The target is a DUF2829 domain-containing protein: MNFASALFSLKRGHKIKRKHWAGWWELDGNEVMMHCYDGRVINIRDSEDITYTIENMACDDWTIADNYGAKGEI

We start from this antibody Fv, numbered sequentially along each chain: VH: QVQLVQSGAEVKKPGASVKVSCKASGYTLTSLIMNWMRQAPGQGLEWMGWIFPSRGSTTYADKFQGRVTFTLDTSISTAYMELSRLRSDDTAVYYCARELDPHIIGILGKWGQGTLVTVSS VL: DVVMTQSPLSLPVTLGQPASISCRSSQSLLDSNGISLLHWYLQKPGQSPQLLIYLASNRLWGVPDRFSGSGSGTDFTLKISRVEAEDVGVYYCMQALQRPYTFGQGTKLEIK

The two are predicted to dock like this:
Amino acid sequence: MNFASALFSLKRGHKIKRKHWAGWWELDGNEVMMHCYDGRVINIRDSEDITYTIENMACDDWTIADNYGAKGEI
Amino acid sequence: QVQLVQSGAEVKKPGASVKVSCKASGYTLTSLIMNWMRQAPGQGLEWMGWIFPSRGSTTYADKFQGRVTFTLDTSISTAYMELSRLRSDDTAVYYCARELDPHIIGILGKWGQGTLVTVSS
Amino acid sequence: DVVMTQSPLSLPVTLGQPASISCRSSQSLLDSNGISLLHWYLQKPGQSPQLLIYLASNRLWGVPDRFSGSGSGTDFTLKISRVEAEDVGVYYCMQALQRPYTFGQGTKLEIK
């Protein structure tokens, strides 16, 4: 799905990810939290490369990741 | 903007060691895996390994195991590659490259400019 | 180790004409999600490599849309629809499914 559709799902409390990711994005209150492949959880506002992070929003391979969790995902 | 600036060219004798630096700016050095590659003159690229800062670990390609060490100095945002017991076939341009994405491993998004190491007697 | 084989190794092309570079792996590059862990880099003369295409077909932001990647599993192709002078250099495929990461031999693209 495109990001507009993924964002709608995110706002309804779903985890969203690009198809290839081991990690995902989810809401914590009003904040978008990035779940990294190494188990770190980073507020998207604190992304080390915010331009690249935002460029992911131009992609159309987003999917729902509700079955993705911290255990055994790598 | 993210930049990786490597140390200058070096000339070494066989049996010596070399330590190449890779200074990071525009991101926190410990936030992503740092890879090291080399390229012999007129040849292709060879992966040497990585340093995985969030796990406090290193991985070296078997070819370099026992001769190479990767370290970080976070106080000056610098990664290091040290190669010991140099041979003439270690003559190459050495590259650092930061991974692109914290959600998936293996994509070498930003490369340093390279450091020529010449090993000759 | 996974062996990456590129063809051709030398690719002279007329400006404005298409170019196609093949990359084949000695084993499947599919991960558990069915994604091929194959990336393309360009090394322009006198420069370090730069990422063009990641995960077989995803164009990095800022890479012109005349570049496209395709393929899955063991067979991959990089295409340039209309070659420009700035496209000159050596193209490498790289697999990242398993360590050590391995590169193809490179394909040198030149304007003839």

Every structure and outcome here is a computed prediction, and none has been measured in the laboratory.

## Light-chain I35N

We begin with I35N in light-chain CDR-L1, where isoleucine rests against target Lys19 and His20. In this variant, the predicted interaction is strengthened, so it becomes our incumbent, the design to beat. Asparagine keeps only the His20 contact, suggesting that a compact polar group suits this polar patch.

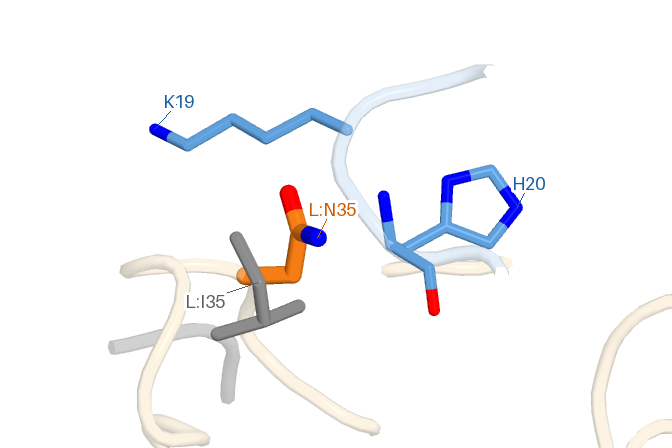
Light-chain I35N beside target Lys19 and His20, with the old side chain gray, the new one orange and target residues blue. The close-ups each come from a single predicted structure, whose polar contacts are dashed; only those that persist from model to model count as bonds in the text.

## Light-chain N35Y

At the same position, N35Y replaces the asparagine touching target His20. Against the incumbent, this variant loses heavily on predicted affinity, and asparagine stays. No reliable pose emerges; perhaps the ring is too bulky here.

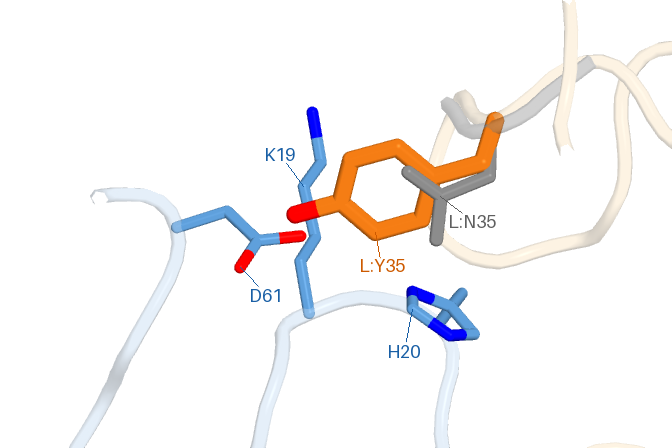
Light-chain N35Y, overlaid on the earlier design's pose, near target Lys19, His20 and Asp61.

## Heavy-chain S31I

Over in heavy-chain CDR-H1, S31I replaces a serine that hydrogen-bonds to target Glu48 and, through its backbone, Arg40. Note that S31I improves predicted affinity, so we keep it.

Isoleucine retains the Arg40 bond and nestles against target Ile42, Ser47 and Glu48. The backbone of heavy-chain residues 30 to 32 now bonds to Glu48, although contacts elsewhere are lost, including heavy-chain Ser54's bond to target Asp38. The added nonpolar surface may settle the loop around Glu48.

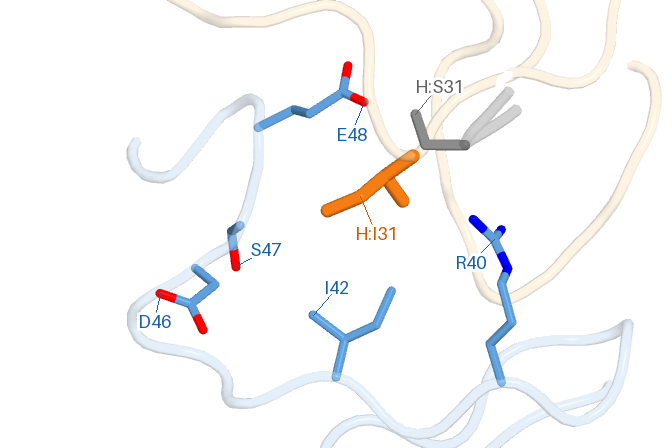
Heavy-chain S31I among target Arg40, Ile42, Ser47 and Glu48.

## Heavy-chain G26R

In the same loop, G26R replaces a glycine that only grazes target Glu48. The modelled interaction is strengthened, making this variant the incumbent. Arginine finds no lasting partner, but the backbone of heavy-chain Leu29 gains a bond to Glu48. The benefit may come from loop shape or attraction to this acidic patch.

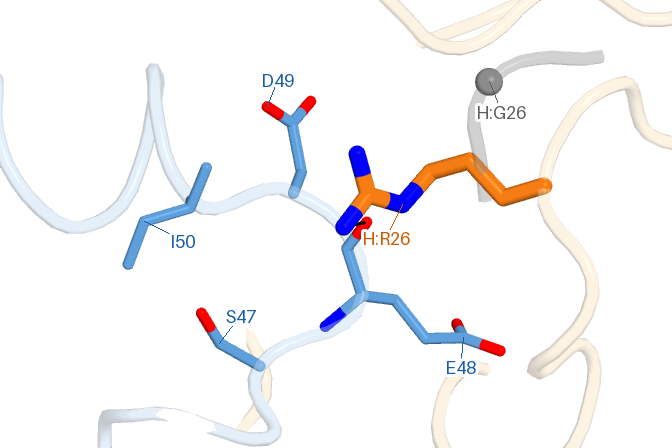
Heavy-chain G26R near target Glu48 and Asp49.

## Heavy-chain P102D

Now consider P102D in heavy-chain CDR-H3, where proline touches target Cys36 and bonds backbone to backbone with Tyr37. Against the incumbent, this variant loses on computed affinity. Aspartate keeps both contacts and even adds a salt bridge to target Arg40, while heavy-chain Phe52 loses touch with target Asp38. The bridge may not repay the loss of proline's rigidity.

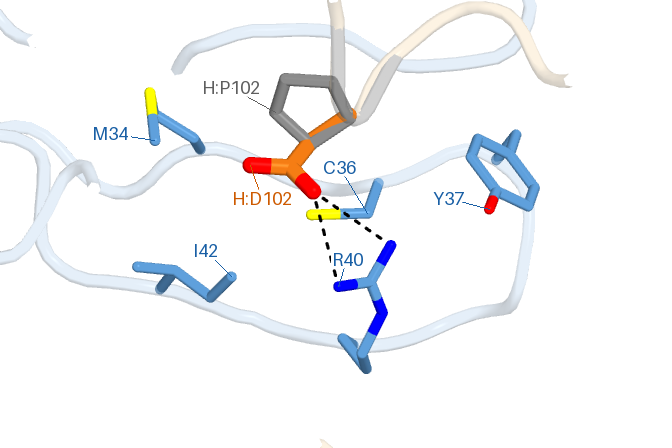
Heavy-chain P102D with target Cys36, Tyr37 and Arg40.

## Heavy-chain P102W

P102W swaps that same proline, beside target Cys36 and Tyr37, for a large aromatic residue. This greatly weakens predicted affinity, so proline stays. Tryptophan additionally reaches target Met34, Ser47, Asp49 and Tyr52, but heavy-chain His103 loses Met34, and contacts around target Glu48 shift. Both substitutions suggest that a small, rigid residue matters more here than extra contacts.

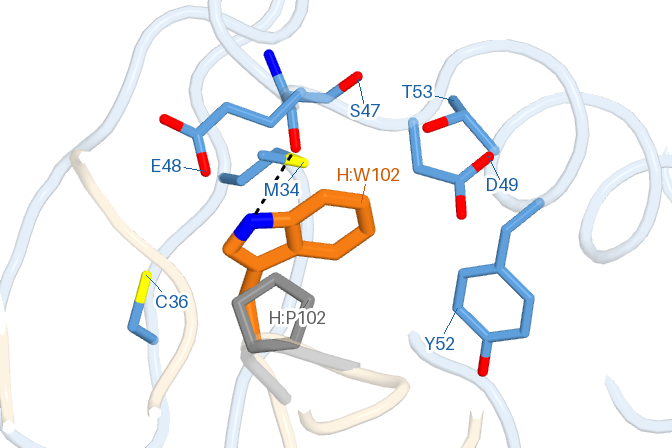
Heavy-chain P102W among target Met34, Cys36, Asp49 and Tyr52.

## Heavy-chain H103W

Next door, H103W replaces a histidine tucked among target Trp21, Gly23, Trp25 and Met34, hydrogen-bonded to Trp25 and, backbone to backbone, Ala22. In this variant, the predicted interaction is weakened. Tryptophan keeps the same neighbours but drops the Trp25 bond, and heavy-chain Asp101 loses its bond to target Trp21. The pocket seems to need histidine's size and bonding geometry.

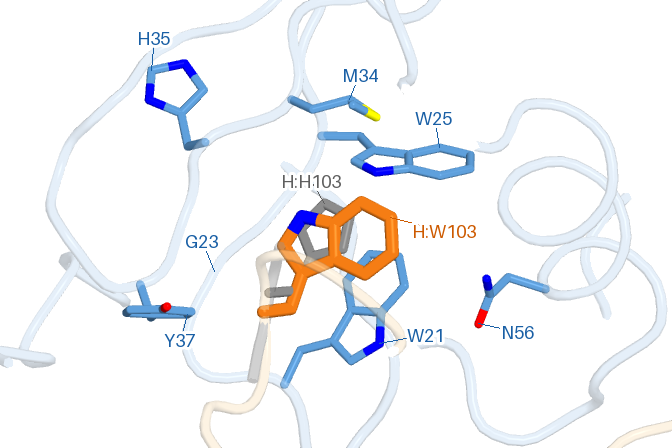
Heavy-chain H103W among target Trp21, Gly23, Trp25 and Met34.

## Heavy-chain S54Y

In heavy-chain CDR-H2, S54Y enlarges a serine that just brushes target Arg40. The variant ties on predicted affinity, so the incumbent stands. Tyrosine lies against Arg40, but heavy-chain Arg55 loses its salt bridge to target Asp38. Such gains and losses may cancel.

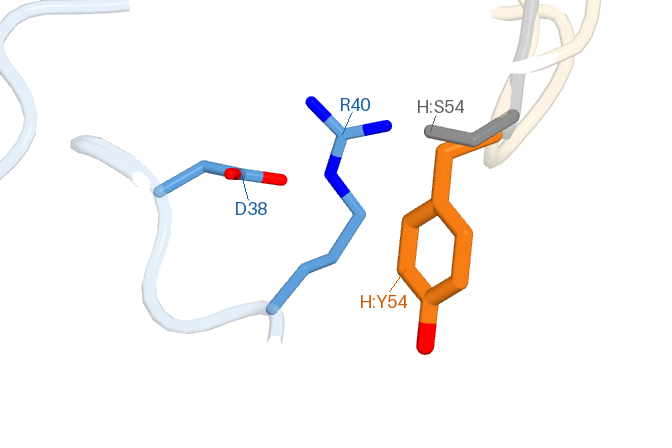
Heavy-chain S54Y beside target Asp38 and Arg40.

## Heavy-chain H103I

With H103I, we return to the CDR-H3 histidine bonded to target Trp25. This substitution sharply weakens expected affinity, and histidine stays. There is no trustworthy pose to inspect, but a branched side chain with neither a ring nor a polar group plausibly fits this pocket poorly.

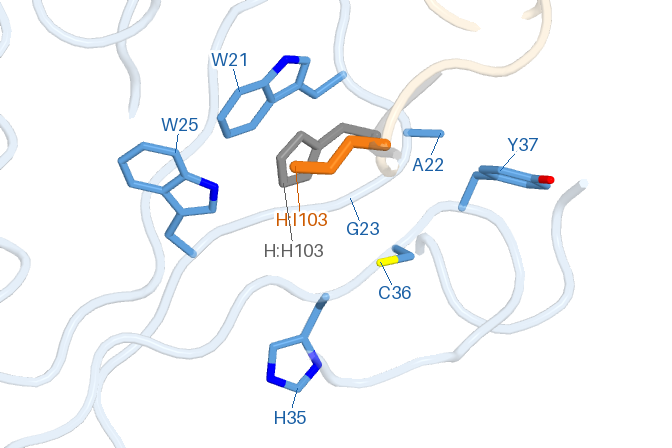
Heavy-chain H103I with target Trp21, Ala22 and Trp25.

## Heavy-chain L29R

Back in CDR-H1, L29R changes a leucine whose backbone bonds to target Glu48. The modelled interaction is preserved at about the same strength, and we keep leucine. Arginine forms a salt bridge with target Asp46, perhaps offset by the loss of backbone bonds from heavy-chain positions 29 and 30 to Glu48.

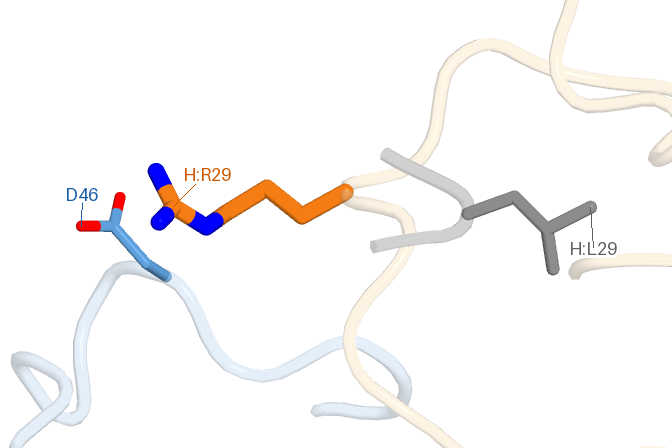
Heavy-chain L29R near target Asp46, with the old binder overlaid on the new pose.

## Heavy-chain L100V

L100V shortens a CDR-H3 leucine that leans on target Tyr52. Against the incumbent, this variant loses badly on predicted affinity. Valine still touches Tyr52, and the small shifts elsewhere don't explain so large a drop. Branching close to the backbone might strain the loop.

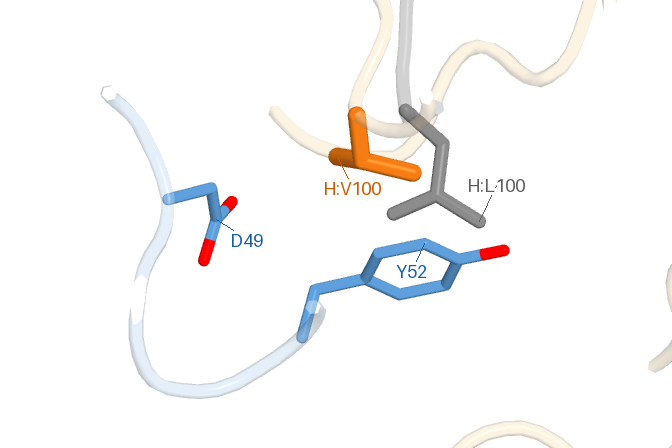
Heavy-chain L100V beside target Asp49 and Tyr52.

## Heavy-chain R55Y

In CDR-H2, R55Y replaces an arginine that forms a salt bridge with target Asp38 and bonds to its backbone. Note that R55Y improves computed affinity, and we carry it forward. Tyrosine both hydrogen-bonds to Asp38 and rests against it. That close fit may be worth more than a charge pair competing with water.

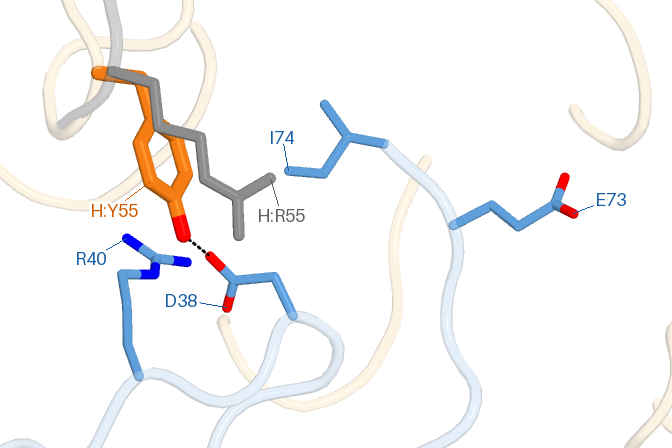
Heavy-chain R55Y near target Asp38 and Arg40.

## Light-chain W61R

In light-chain CDR-L2, W61R replaces a tryptophan lying on the target's helical residues Glu55 and Ala58. The predicted interaction is preserved, leaving the incumbent in place. Arginine touches only Glu55 and forms no salt bridge, so the large ring appears dispensable.

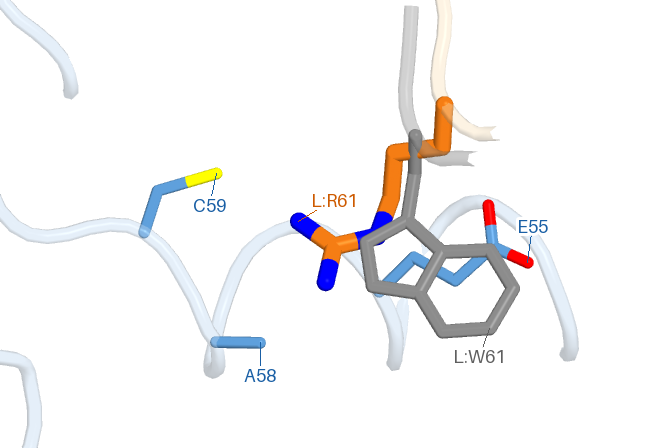
Light-chain W61R beside target Glu55 and Ala58.

## Light-chain Y54W

Y54W alters a light-chain framework tyrosine that bonds to target Arg18 and touches His20. Against the incumbent, it ties on modelled affinity and is set aside. Tryptophan keeps His20 but loses the Arg18 bond, which may contribute little or be offset as heavy-chain Ile104 meets His20.

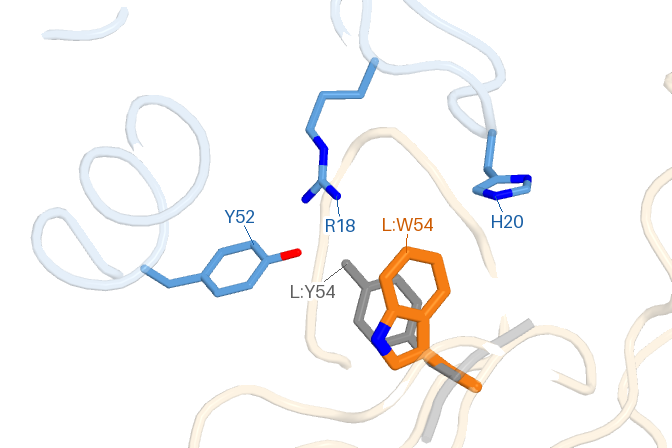
Light-chain Y54W with target Arg18, His20 and Tyr52.

## Heavy-chain L108P

L108P changes a CDR-H3 leucine that has no persistent contact with the target. It improves predicted affinity and joins the incumbent. Proline also finds no steady partner. Heavy-chain Ile104 gains contact with target His20, while bonds to target Glu48 and Tyr68 are lost. These contacts don't readily explain the gain; proline may stiffen the loop in a useful shape.

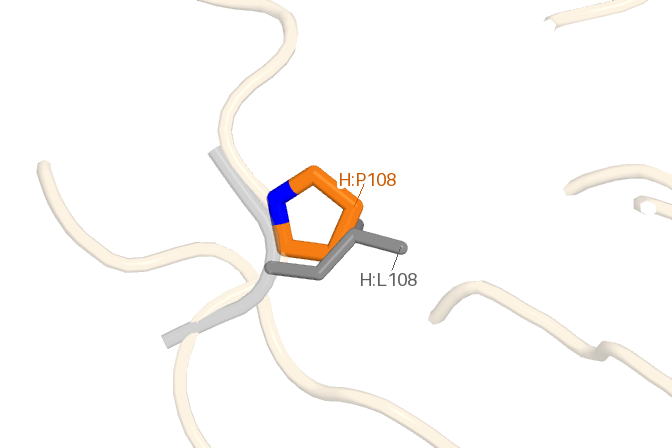
Heavy-chain L108P, with no target residue near enough to draw.

## Light-chain N58G

N58G removes a CDR-L2 side chain that only skims target His20. In this variant, the computed interaction is preserved, and asparagine stays. Glycine makes no stable contact, suggesting that this position contributes little.

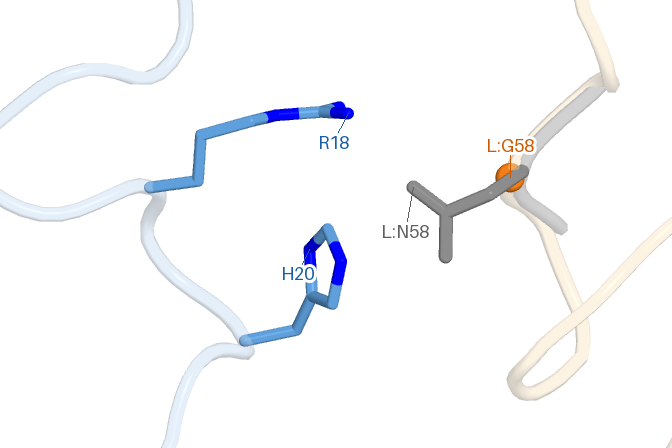
Light-chain N58G near target Arg18 and His20.

## Heavy-chain I104R

In CDR-H3, I104R puts a charge where isoleucine meets target His20. Against the incumbent, this variant loses substantially on predicted affinity. Arginine still touches His20 and bonds to its backbone, but light-chain Asn35 loses its own bond to that backbone. Partly burying a charge merely to exchange bonding partners is probably costly.

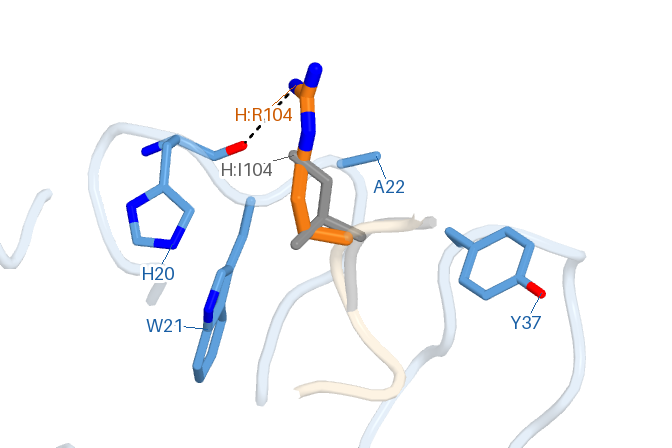
Heavy-chain I104R among target His20, Trp21, Ala22 and Tyr37.

## What this target wants

The best design combines heavy-chain G26R + S31I + R55Y + L108P with light-chain I35N. Its interface is modelled confidently, and it is predicted to bind far better than the starting antibody.

Here is its sequence: VH: QVQLVQSGAEVKKPGASVKVSCKASRYTLTILIMNWMRQAPGQGLEWMGWIFPSYGSTTYADKFQGRVTFTLDTSISTAYMELSRLRSDDTAVYYCARELDPHIIGIPGKWGQGTLVTVSS VL: DVVMTQSPLSLPVTLGQPASISCRSSQSLLDSNGNSLLHWYLQKPGQSPQLLIYLASNRLWGVPDRFSGSGSGTDFTLKISRVEAEDVGVYYCMQALQRPYTFGQGTKLEIK

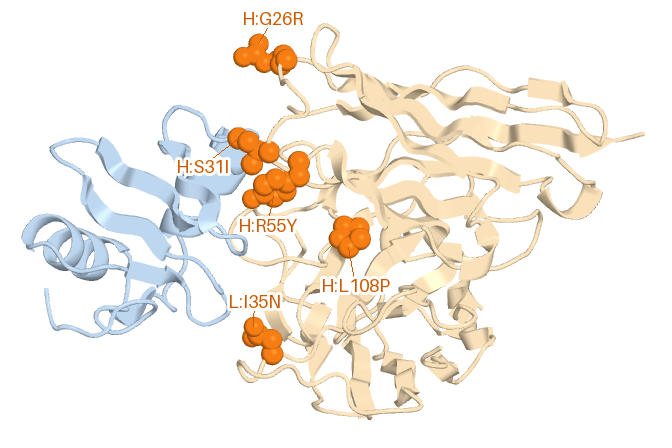
The final complex, with the target pale blue, the binder pale orange and the substituted side chains as orange spheres.

So what should we take away? The predictions favor preserving the centre of heavy-chain CDR-H3: Leu100 against target Tyr52, compact Pro102 at target Tyr37, His103 bonded to target Trp25, and nonpolar Ile104 on target His20. Heavy-chain Asp101 bonds to target Trp21 and Tyr52, though no variant tests it.

Around that centre, they favor hydrophobic heavy-chain Ile31 against target Ile42, with the adjoining backbone holding target Glu48. They also favor aromatic, hydrogen-bonding heavy-chain Tyr55 at target Asp38, and small, polar light-chain Asn35 at target His20. Heavy-chain Arg26 and Pro108 appear to help indirectly, while heavy-chain positions 29 and 54 and light-chain positions 54, 58 and 61 tolerate the substitutions tried.

They argue against bulkier rings at light-chain 35 or heavy-chain 102 and 103, branching near the backbone at heavy-chain 100 or 103, and the charges tried at heavy-chain 102 and 104. In the centre of this interface, keeping the existing fit seems to count for more than adding a contact.